Nanobody variants against a RelE/ParE family toxin

The target was a bacterial RelE/ParE family toxin from a type II toxin-antitoxin system.

Target sequence: MRERRVVFAPEAAEDLVGLYDWIAQQASPSVAMAYLERVEAFCLRLRIGSERGHLRADIRPGLRIIGFERRLTIAFVVGEDAVTILRVFAAGRNWEQSL

Starting nanobody, numbered sequentially along the chain: QLQLVESGGGLVQAGGSLRLSCTASGRPFTMGWFRQGPGKEREFVARIIWVFGITYYADSVKGRFTISRDNAKNTLYLQMNSLKSEDTAVYYCAAILGSGSDRPEDYDSWGKGTRVTVSS

Here is the predicted structure of the unmutated complex.
Amino acid sequence: MRERRVVFAPEAAEDLVGLYDWIAQQASPSVAMAYLERVEAFCLRLRIGSERGHLRADIRPGLRIIGFERRLTIAFVVGEDAVTILRVFAAGRNWEQSL
Amino acid sequence: QLQLVESGGGLVQAGGSLRLSCTASGRPFTMGWFRQGPGKEREFVARIIWVFGITYYADSVKGRFTISRDNAKNTLYLQMNSLKSEDTAVYYCAAILGSGSDRPEDYDSWGKGTRVTVSS
Repeated sequence: MRERRVVFAPEAAEDLVGLYDWIAQQASPSVAMAYLERVEAFCLRLRIGSERGHLRADIRPGLRIIGFERRLTIAFVVGEDAVTILRVFAAGRNWEQSL
Repeated sequence: QLQLVESGGGLVQAGGSLRLSCTASGRPFTMGWFRQGPGKEREFVARIIWVFGITYYADSVKGRFTISRDNAKNTLYLQMNSLKSEDTAVYYCAAILGSGSDRPEDYDSWGKGTRVTVSS
């Protein structure tokens, strides 16, 4: 299978920082760190078989979405050499308006 | 608070290279490097979001310095290439359990610093 780099757009990085901060405040830094490590591992699996999730070309050309543990919606695009994580939204958000 | 121990400072000629290390007693969300030159305030050099390896650099060091980390060793690195006399400073490792920034006041854990002197 084709292998691609997984990269995080600036907006996705900000989403992840906000998620970390929220979990750390609601529970603890160690709980937040553990959760974000699972999110990272999930995103890195997109290196292989990158063309997963649900294609939403109606919102944005090439846009794909995939759920993580029914808690997050991860928006990404698949290029020739890289998968770019565009945004990470909490479940129940009206994320379509943000893309 | 994390315990942070820097190493790797020294005397190097302009144009040379040096690699700094910072070993942490735990795993923060954000780690970074700051420096303080003679008569100057502590300034941002680089930071990394540990989990995702996302890096940020001050404009003055972009393309010359590389921040990285080794998860297994809880160690932060700063590879400094093409060193200039203006890079002479005490370099401090910093960490925070929350989101960091390029402001030193946002960090709550600090090392004692390691001196880098760049001679002409």

All structures and outcomes below were computed, and none was confirmed by experiment.

The first mutant carried R27L/W50F, and its predicted binding fell below that of the starting design. Binder R27 had formed a salt bridge with target E37, while binder W50 had only grazed target M33. Leucine cannot pair with a negative charge, which suggests a cause, but the model could not place this mutant reliably and neither edit was tested alone. The starting sequence remained the working design.

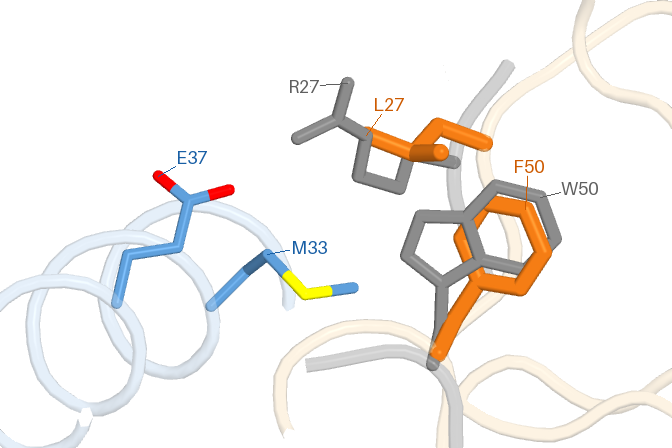
R27L/W50F near target M33 and E37, with old side chains in gray, new ones in orange and target residues in blue. The close-ups each come from a single predicted structure, whose polar contacts are dashed; only those that persist from model to model count as bonds in the text.

For T30I, the computed verdict was an improved binder. Neither threonine nor isoleucine made a steady contact with the target here, but the neighboring binder residue F29, already resting on target V17 and Y20, now also reached M33. The more hydrophobic side chain may have helped indirectly by settling the loop that presents F29. T30I entered the working design.

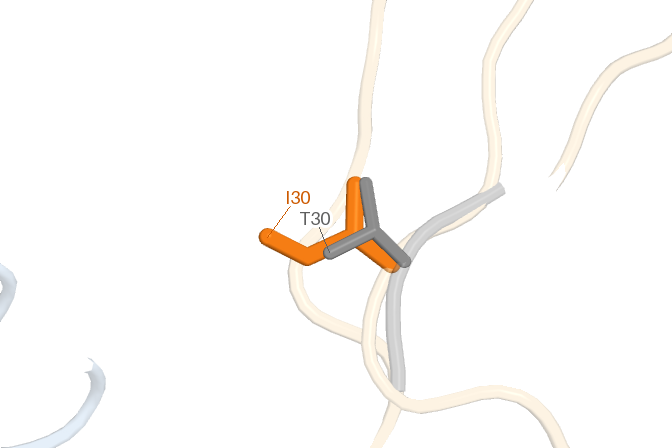
T30I on the binder, with no target residue near enough to be drawn.

Against the working design, R27M was predicted to bind worse. Methionine lay against target M33 but gave up the salt bridge to E37. Because this edit came alone, it suggested that a charge pair was worth more at this position than an added hydrophobic contact. R27 stayed.

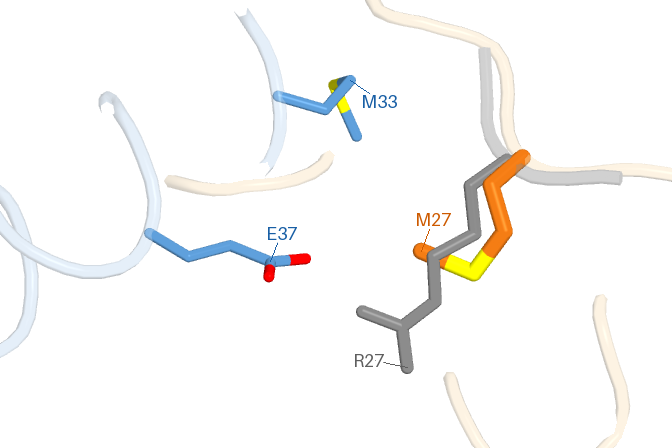
R27M beside target M33 and E37.

Modelled binding with V51Y/I54W worsened sharply. Binder V51 had nestled among M33, L36, E37 and E40 on a target helix, and binder I54 had touched target F8 and A13. With both replaced by large aromatic residues, no trustworthy arrangement of the complex emerged. Crowding at either site was a plausible cause, and both edits were dropped.

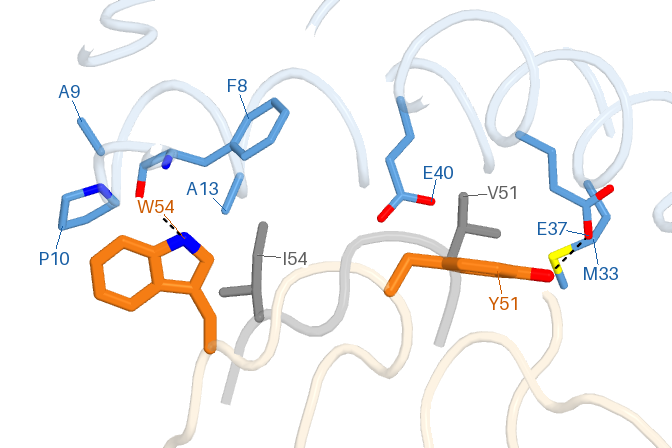
V51Y/I54W with target residues including F8, A13, M33, E37 and E40.

With R27K/W50F, predicted binding stayed about level with the working design. Lysine preserved the salt bridge to target E37 and also leaned on M33, while binder position 50 had no steady contact with either ring. Set beside the leucine and methionine mutants, this supported the inference that positive charge was what mattered at position 27. With no gain, neither edit was kept.

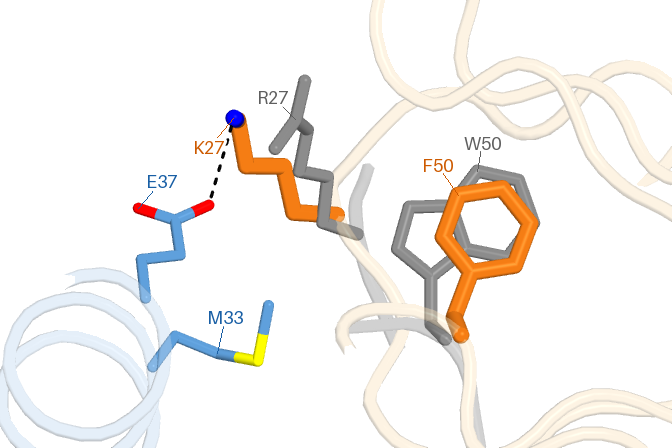
R27K/W50F near target M33 and E37.

The model judged F29V/Y56F a severely impaired binder. The ring of binder F29 had spanned target V17, Y20 and M33, whereas binder Y56 had merely brushed target A13. Valine is probably too small to cover that hydrophobic surface, making F29V the likelier cause, although the edits were not separated and the mutant's position on the target was uncertain. The working design was unchanged.

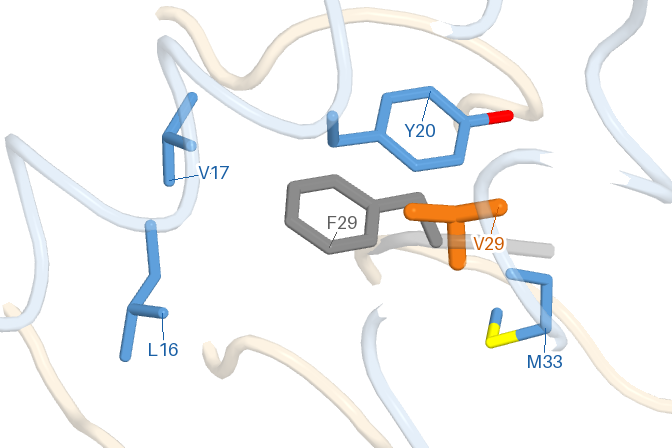
F29V among target L16, V17, Y20 and M33.

Compared with the working design, L97E was expected to bind about equally well. Binder L97 had made a backbone hydrogen bond with target Y20 and rested against P29. Glutamate also formed a hydrogen bond with Y20 but lost the P29 contact, so a hydrophobic side chain did not seem essential here. The edit was not carried forward.

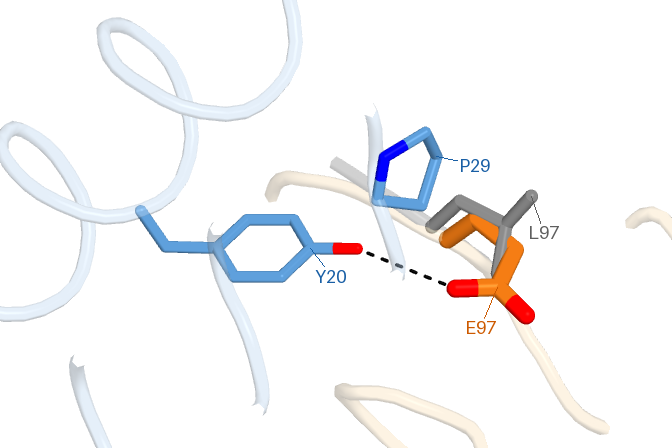
L97E beside target Y20 and P29.

Predicted binding with S99F/G100D worsened greatly. Binder S99 had held target D21 through two hydrogen bonds, one involving the backbone, and phenylalanine left only glancing contacts with V17 and D21. Binder D100 touched target V17, where glycine had made no steady contact. Lost hydrogen bonds, added bulk or a charge against a hydrophobic residue could each have contributed. Both edits were discarded.

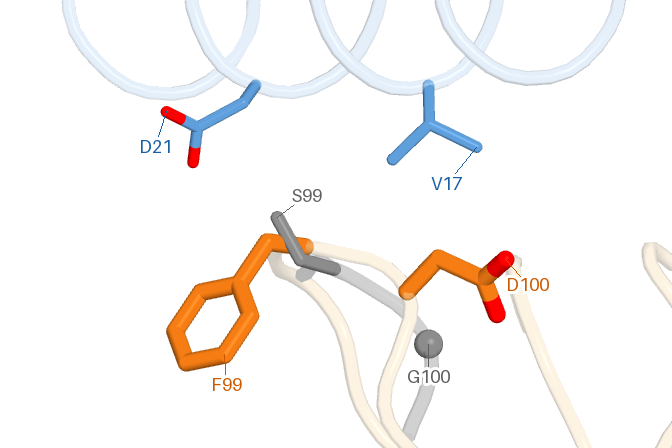
S99F/G100D facing target V17 and D21.

After I54M/S99K, computed binding dropped far below that of the working design. Methionine still touched target F8 and A13. Lysine kept the backbone hydrogen bond with target D21 and lay against that residue, but it lost serine's other hydrogen bond and formed no salt bridge, despite the opposite charges. These modest changes did not reveal which edit was costly, and neither was retained.

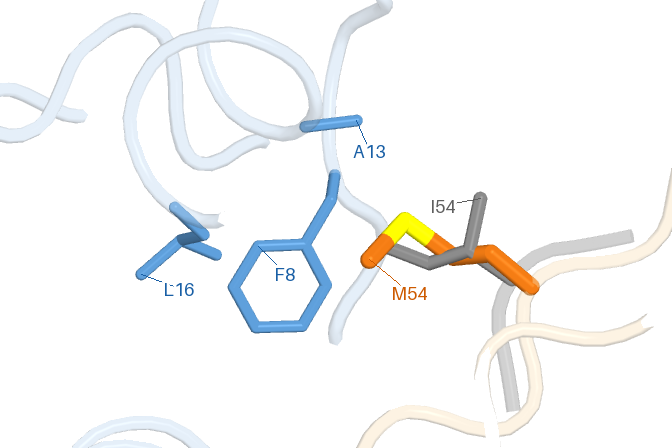
I54M beside target F8, A13 and L16.

The prediction for R103N was a roughly equivalent binder. Neither arginine nor asparagine engaged the target steadily, which probably explains why removing a positive charge mattered so little here. The working design kept R103.

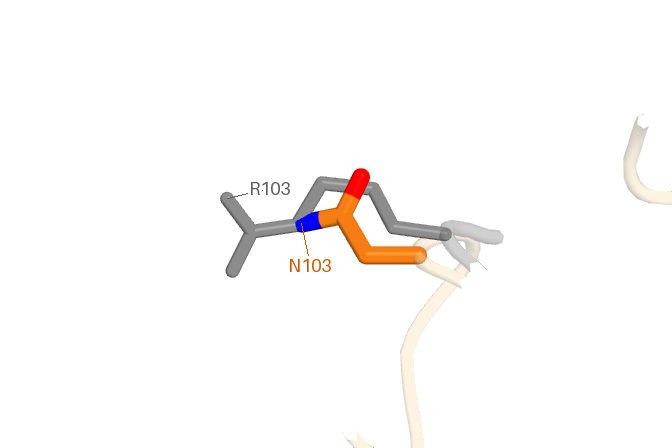
R103N on the binder, with no target residue close enough to appear.

G98N/S99H was modelled to bind about as well as the working design. Binder G98 had skimmed target Y20 and D21, and asparagine added an equally light touch on A24. Histidine lost serine's hydrogen bonds and only grazed target V17 and D21. Those bonds therefore seemed dispensable in this combination, although the contacts did not show what, if anything, made up for them. The pair was set aside.

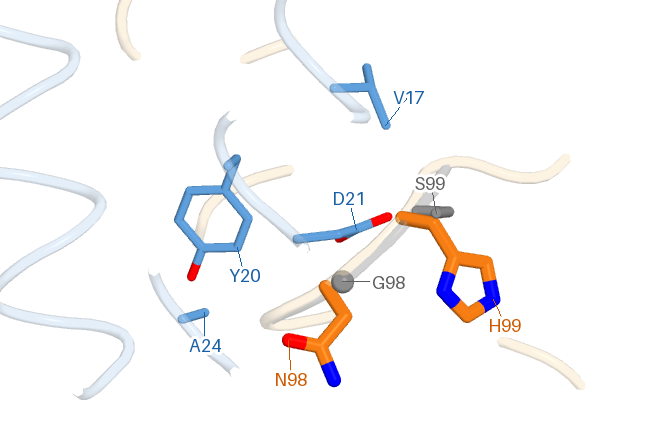
G98N/S99H near target V17, Y20, D21 and A24.

With I54M alone, predicted binding deteriorated severely. Methionine reached the same target residues as isoleucine, F8 on a strand and A13 on a helix, so the contacts did not explain the loss. Perhaps the branched, less flexible isoleucine fitted that space more closely. This edit could by itself account for the earlier I54M/S99K result, leaving the effect of S99K unknown. I54 stayed.

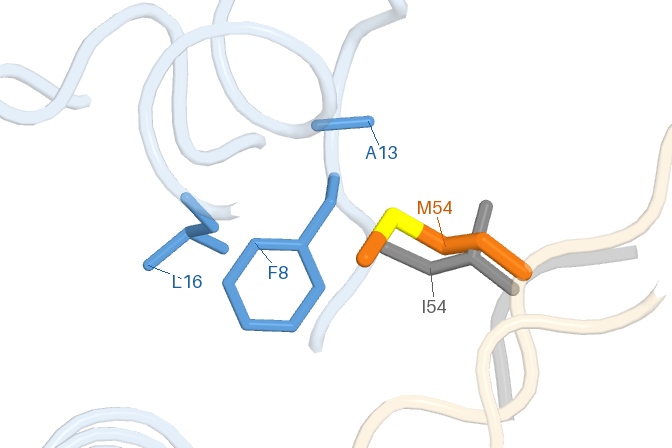
I54M with target F8, A13 and L16 around it.

According to the model, L97D raised binding above that of the working design. Aspartate formed a hydrogen bond with target Y20, replacing leucine's backbone bond to Y20 and its contact with P29. Glutamate had bonded to the same residue without benefit, so negative charge alone was an unlikely explanation. The shorter side chain may have held its carboxylate in a better position, with less flexibility to lose. L97D joined T30I in the working design.

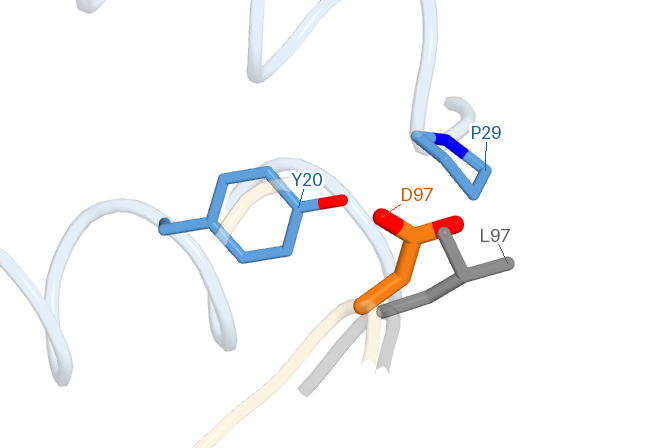
L97D beside target Y20 and P29.

R27Q/F29E came out of the prediction as a much poorer binder, with no dependable placement on the target. Glutamine removed the charge that had paired with target E37, and glutamate put a charge where a ring had covered target V17, Y20 and M33. Both changes looked unfavorable in light of earlier mutants, but their shares could not be separated. Neither was adopted.

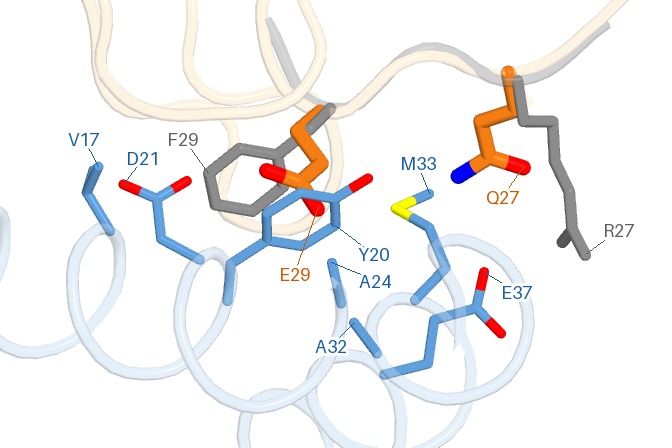
R27Q/F29E laid onto the working design's pose, near target V17, Y20, M33 and E37.

Relative to the working design, I54A was predicted to bind far worse. Alanine no longer reached target F8 or A13, and binder F29 lost its contact with target M33. A salt bridge appeared between binder R69 and target E40 but evidently did not compensate. Together with I54M, this suggested that the site needed both the size and the shape of isoleucine, which was kept.

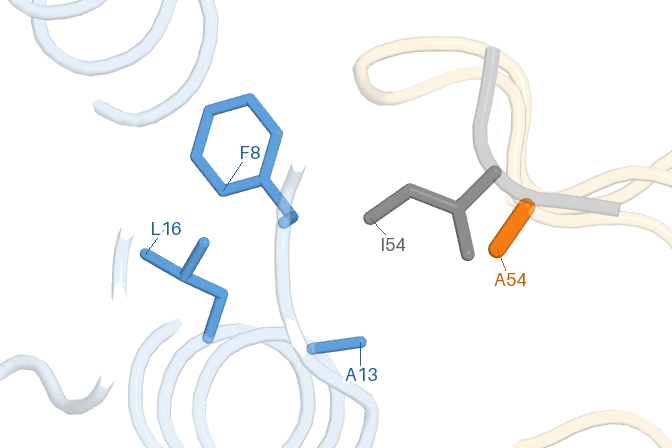
I54A near target F8, A13 and L16.

Computed binding with W50R weakened. Arginine gained a contact with target M33, where tryptophan had made no steady one, and binder F52 gained a backbone hydrogen bond with target E40. However, binder V51 lost target M33 and binder I54 lost target F8. The new contacts may have come at the expense of better packing nearby, and the edit was dropped.

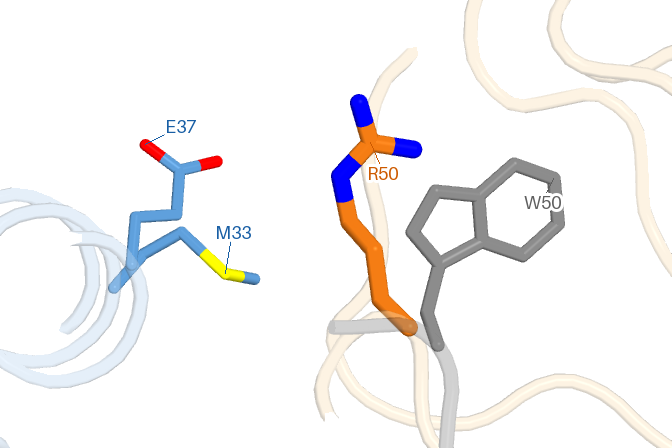
W50R beside target M33 and E37.

Y56F/S99Y sent modelled binding steeply downward from the working design. Binder position 56 only brushed target A13, before and after. Tyrosine at position 99 traded the hydrogen bond with target D21 for contact with V17, and binder D97 lost its hydrogen bond to target Y20. A bulky ring may have displaced this loop, though a contribution from Y56F could not be excluded. Both edits were left behind.

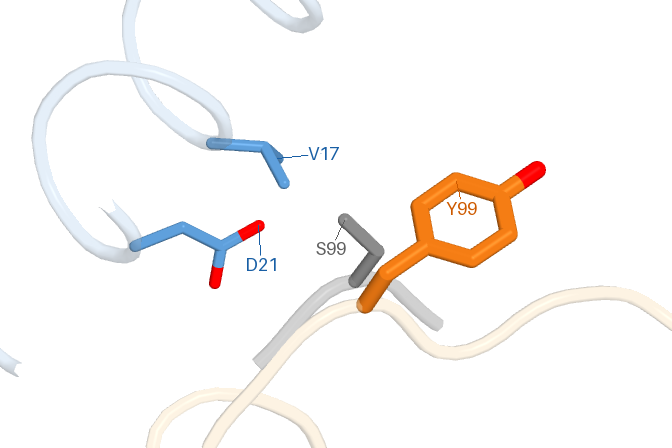
S99Y facing target V17 and D21.

For F52W/S99Y, the computed verdict was a greatly impaired binder. Binder F52 had sat among target F8, L16, L36, V39 and E40, and binder S99 had bonded to target D21. The mutant could not be positioned with confidence. Tryptophan may have overfilled the largely hydrophobic site, but S99Y had already appeared in a much poorer mutant, so the loss could not be assigned to F52W. The working design stood.

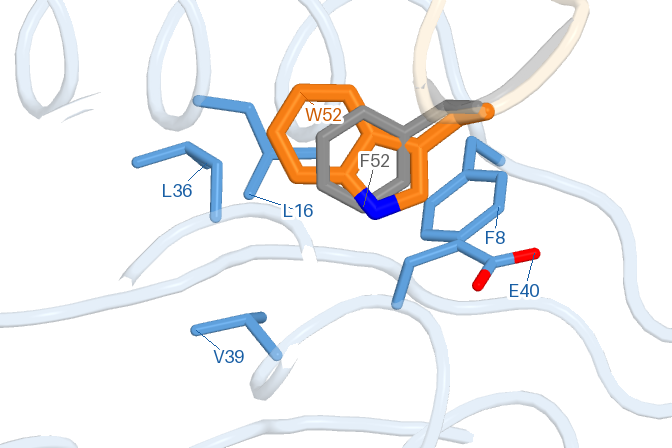
F52W laid onto the working design's pose, among target F8, L16, L36, V39 and E40.

Against the working design, V51I/I96R was predicted to bind better. Binder V51 had been touching target M33, E37 and E40, and isoleucine, one carbon larger, kept these contacts and also reached L36. Binder position 96 had no steady target contact before or after. Fuller packing against the helix was a reasonable explanation, although an indirect effect of I96R remained possible. Both edits were carried forward.

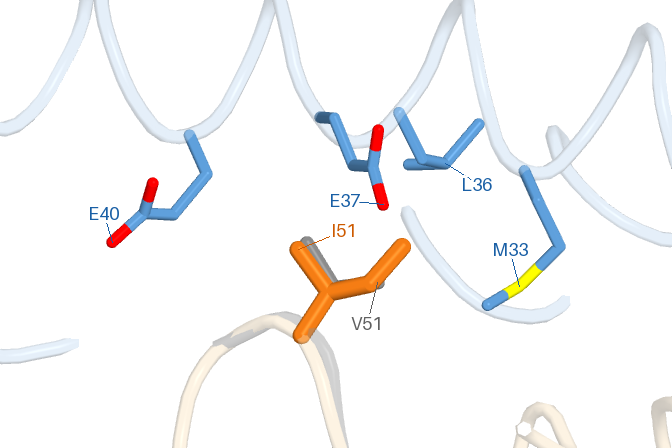
V51I against target M33, L36, E37 and E40.

The best design overall was T30I/V51I/I96R/L97D. It was predicted to bind far better than the start, and its interface was modelled with confidence.

Final sequence: QLQLVESGGGLVQAGGSLRLSCTASGRPFIMGWFRQGPGKEREFVARIIWIFGITYYADSVKGRFTISRDNAKNTLYLQMNSLKSEDTAVYYCAARDGSGSDRPEDYDSWGKGTRVTVSS

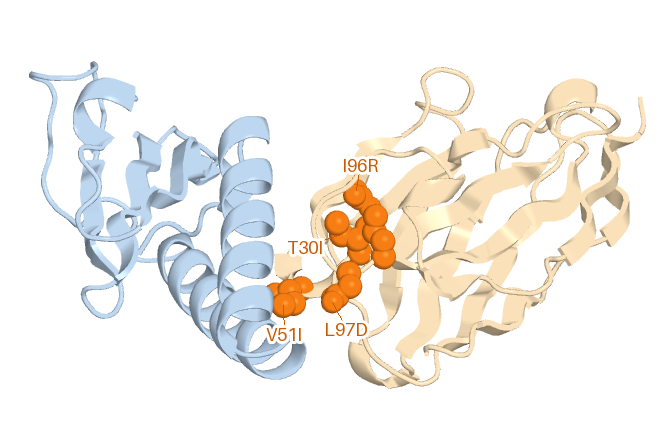
The whole final complex, with the target in pale blue, the binder in pale orange and side chains that differ from the start as orange spheres.

The predictions favored a binder that covered this target's hydrophobic surface with closely fitting side chains. Phenylalanine at binder position 29 lay across target V17, Y20 and M33, and phenylalanine at 52 sat among target F8, L16, L36, V39 and E40. Isoleucine suited position 51, against the target helix from M33 to E40, and was strongly preferred at 54, against target F8 and A13. Isoleucine at 30 helped without a steady contact of its own.

Around that core, the predictions favored a positive residue at binder position 27 for target E37 and aspartate at 97 for target Y20. Serine at 99 paired with target D21, although histidine was tolerated alongside G98N. They argued against removing the charge at 27, placing arginine at 50, and shrinking or unbranching the side chain at 54. On the less certain evidence of paired edits, they also disfavored small or charged residues at 29, larger aromatic residues at 51, 52 or 54, and phenylalanine or tyrosine at 99.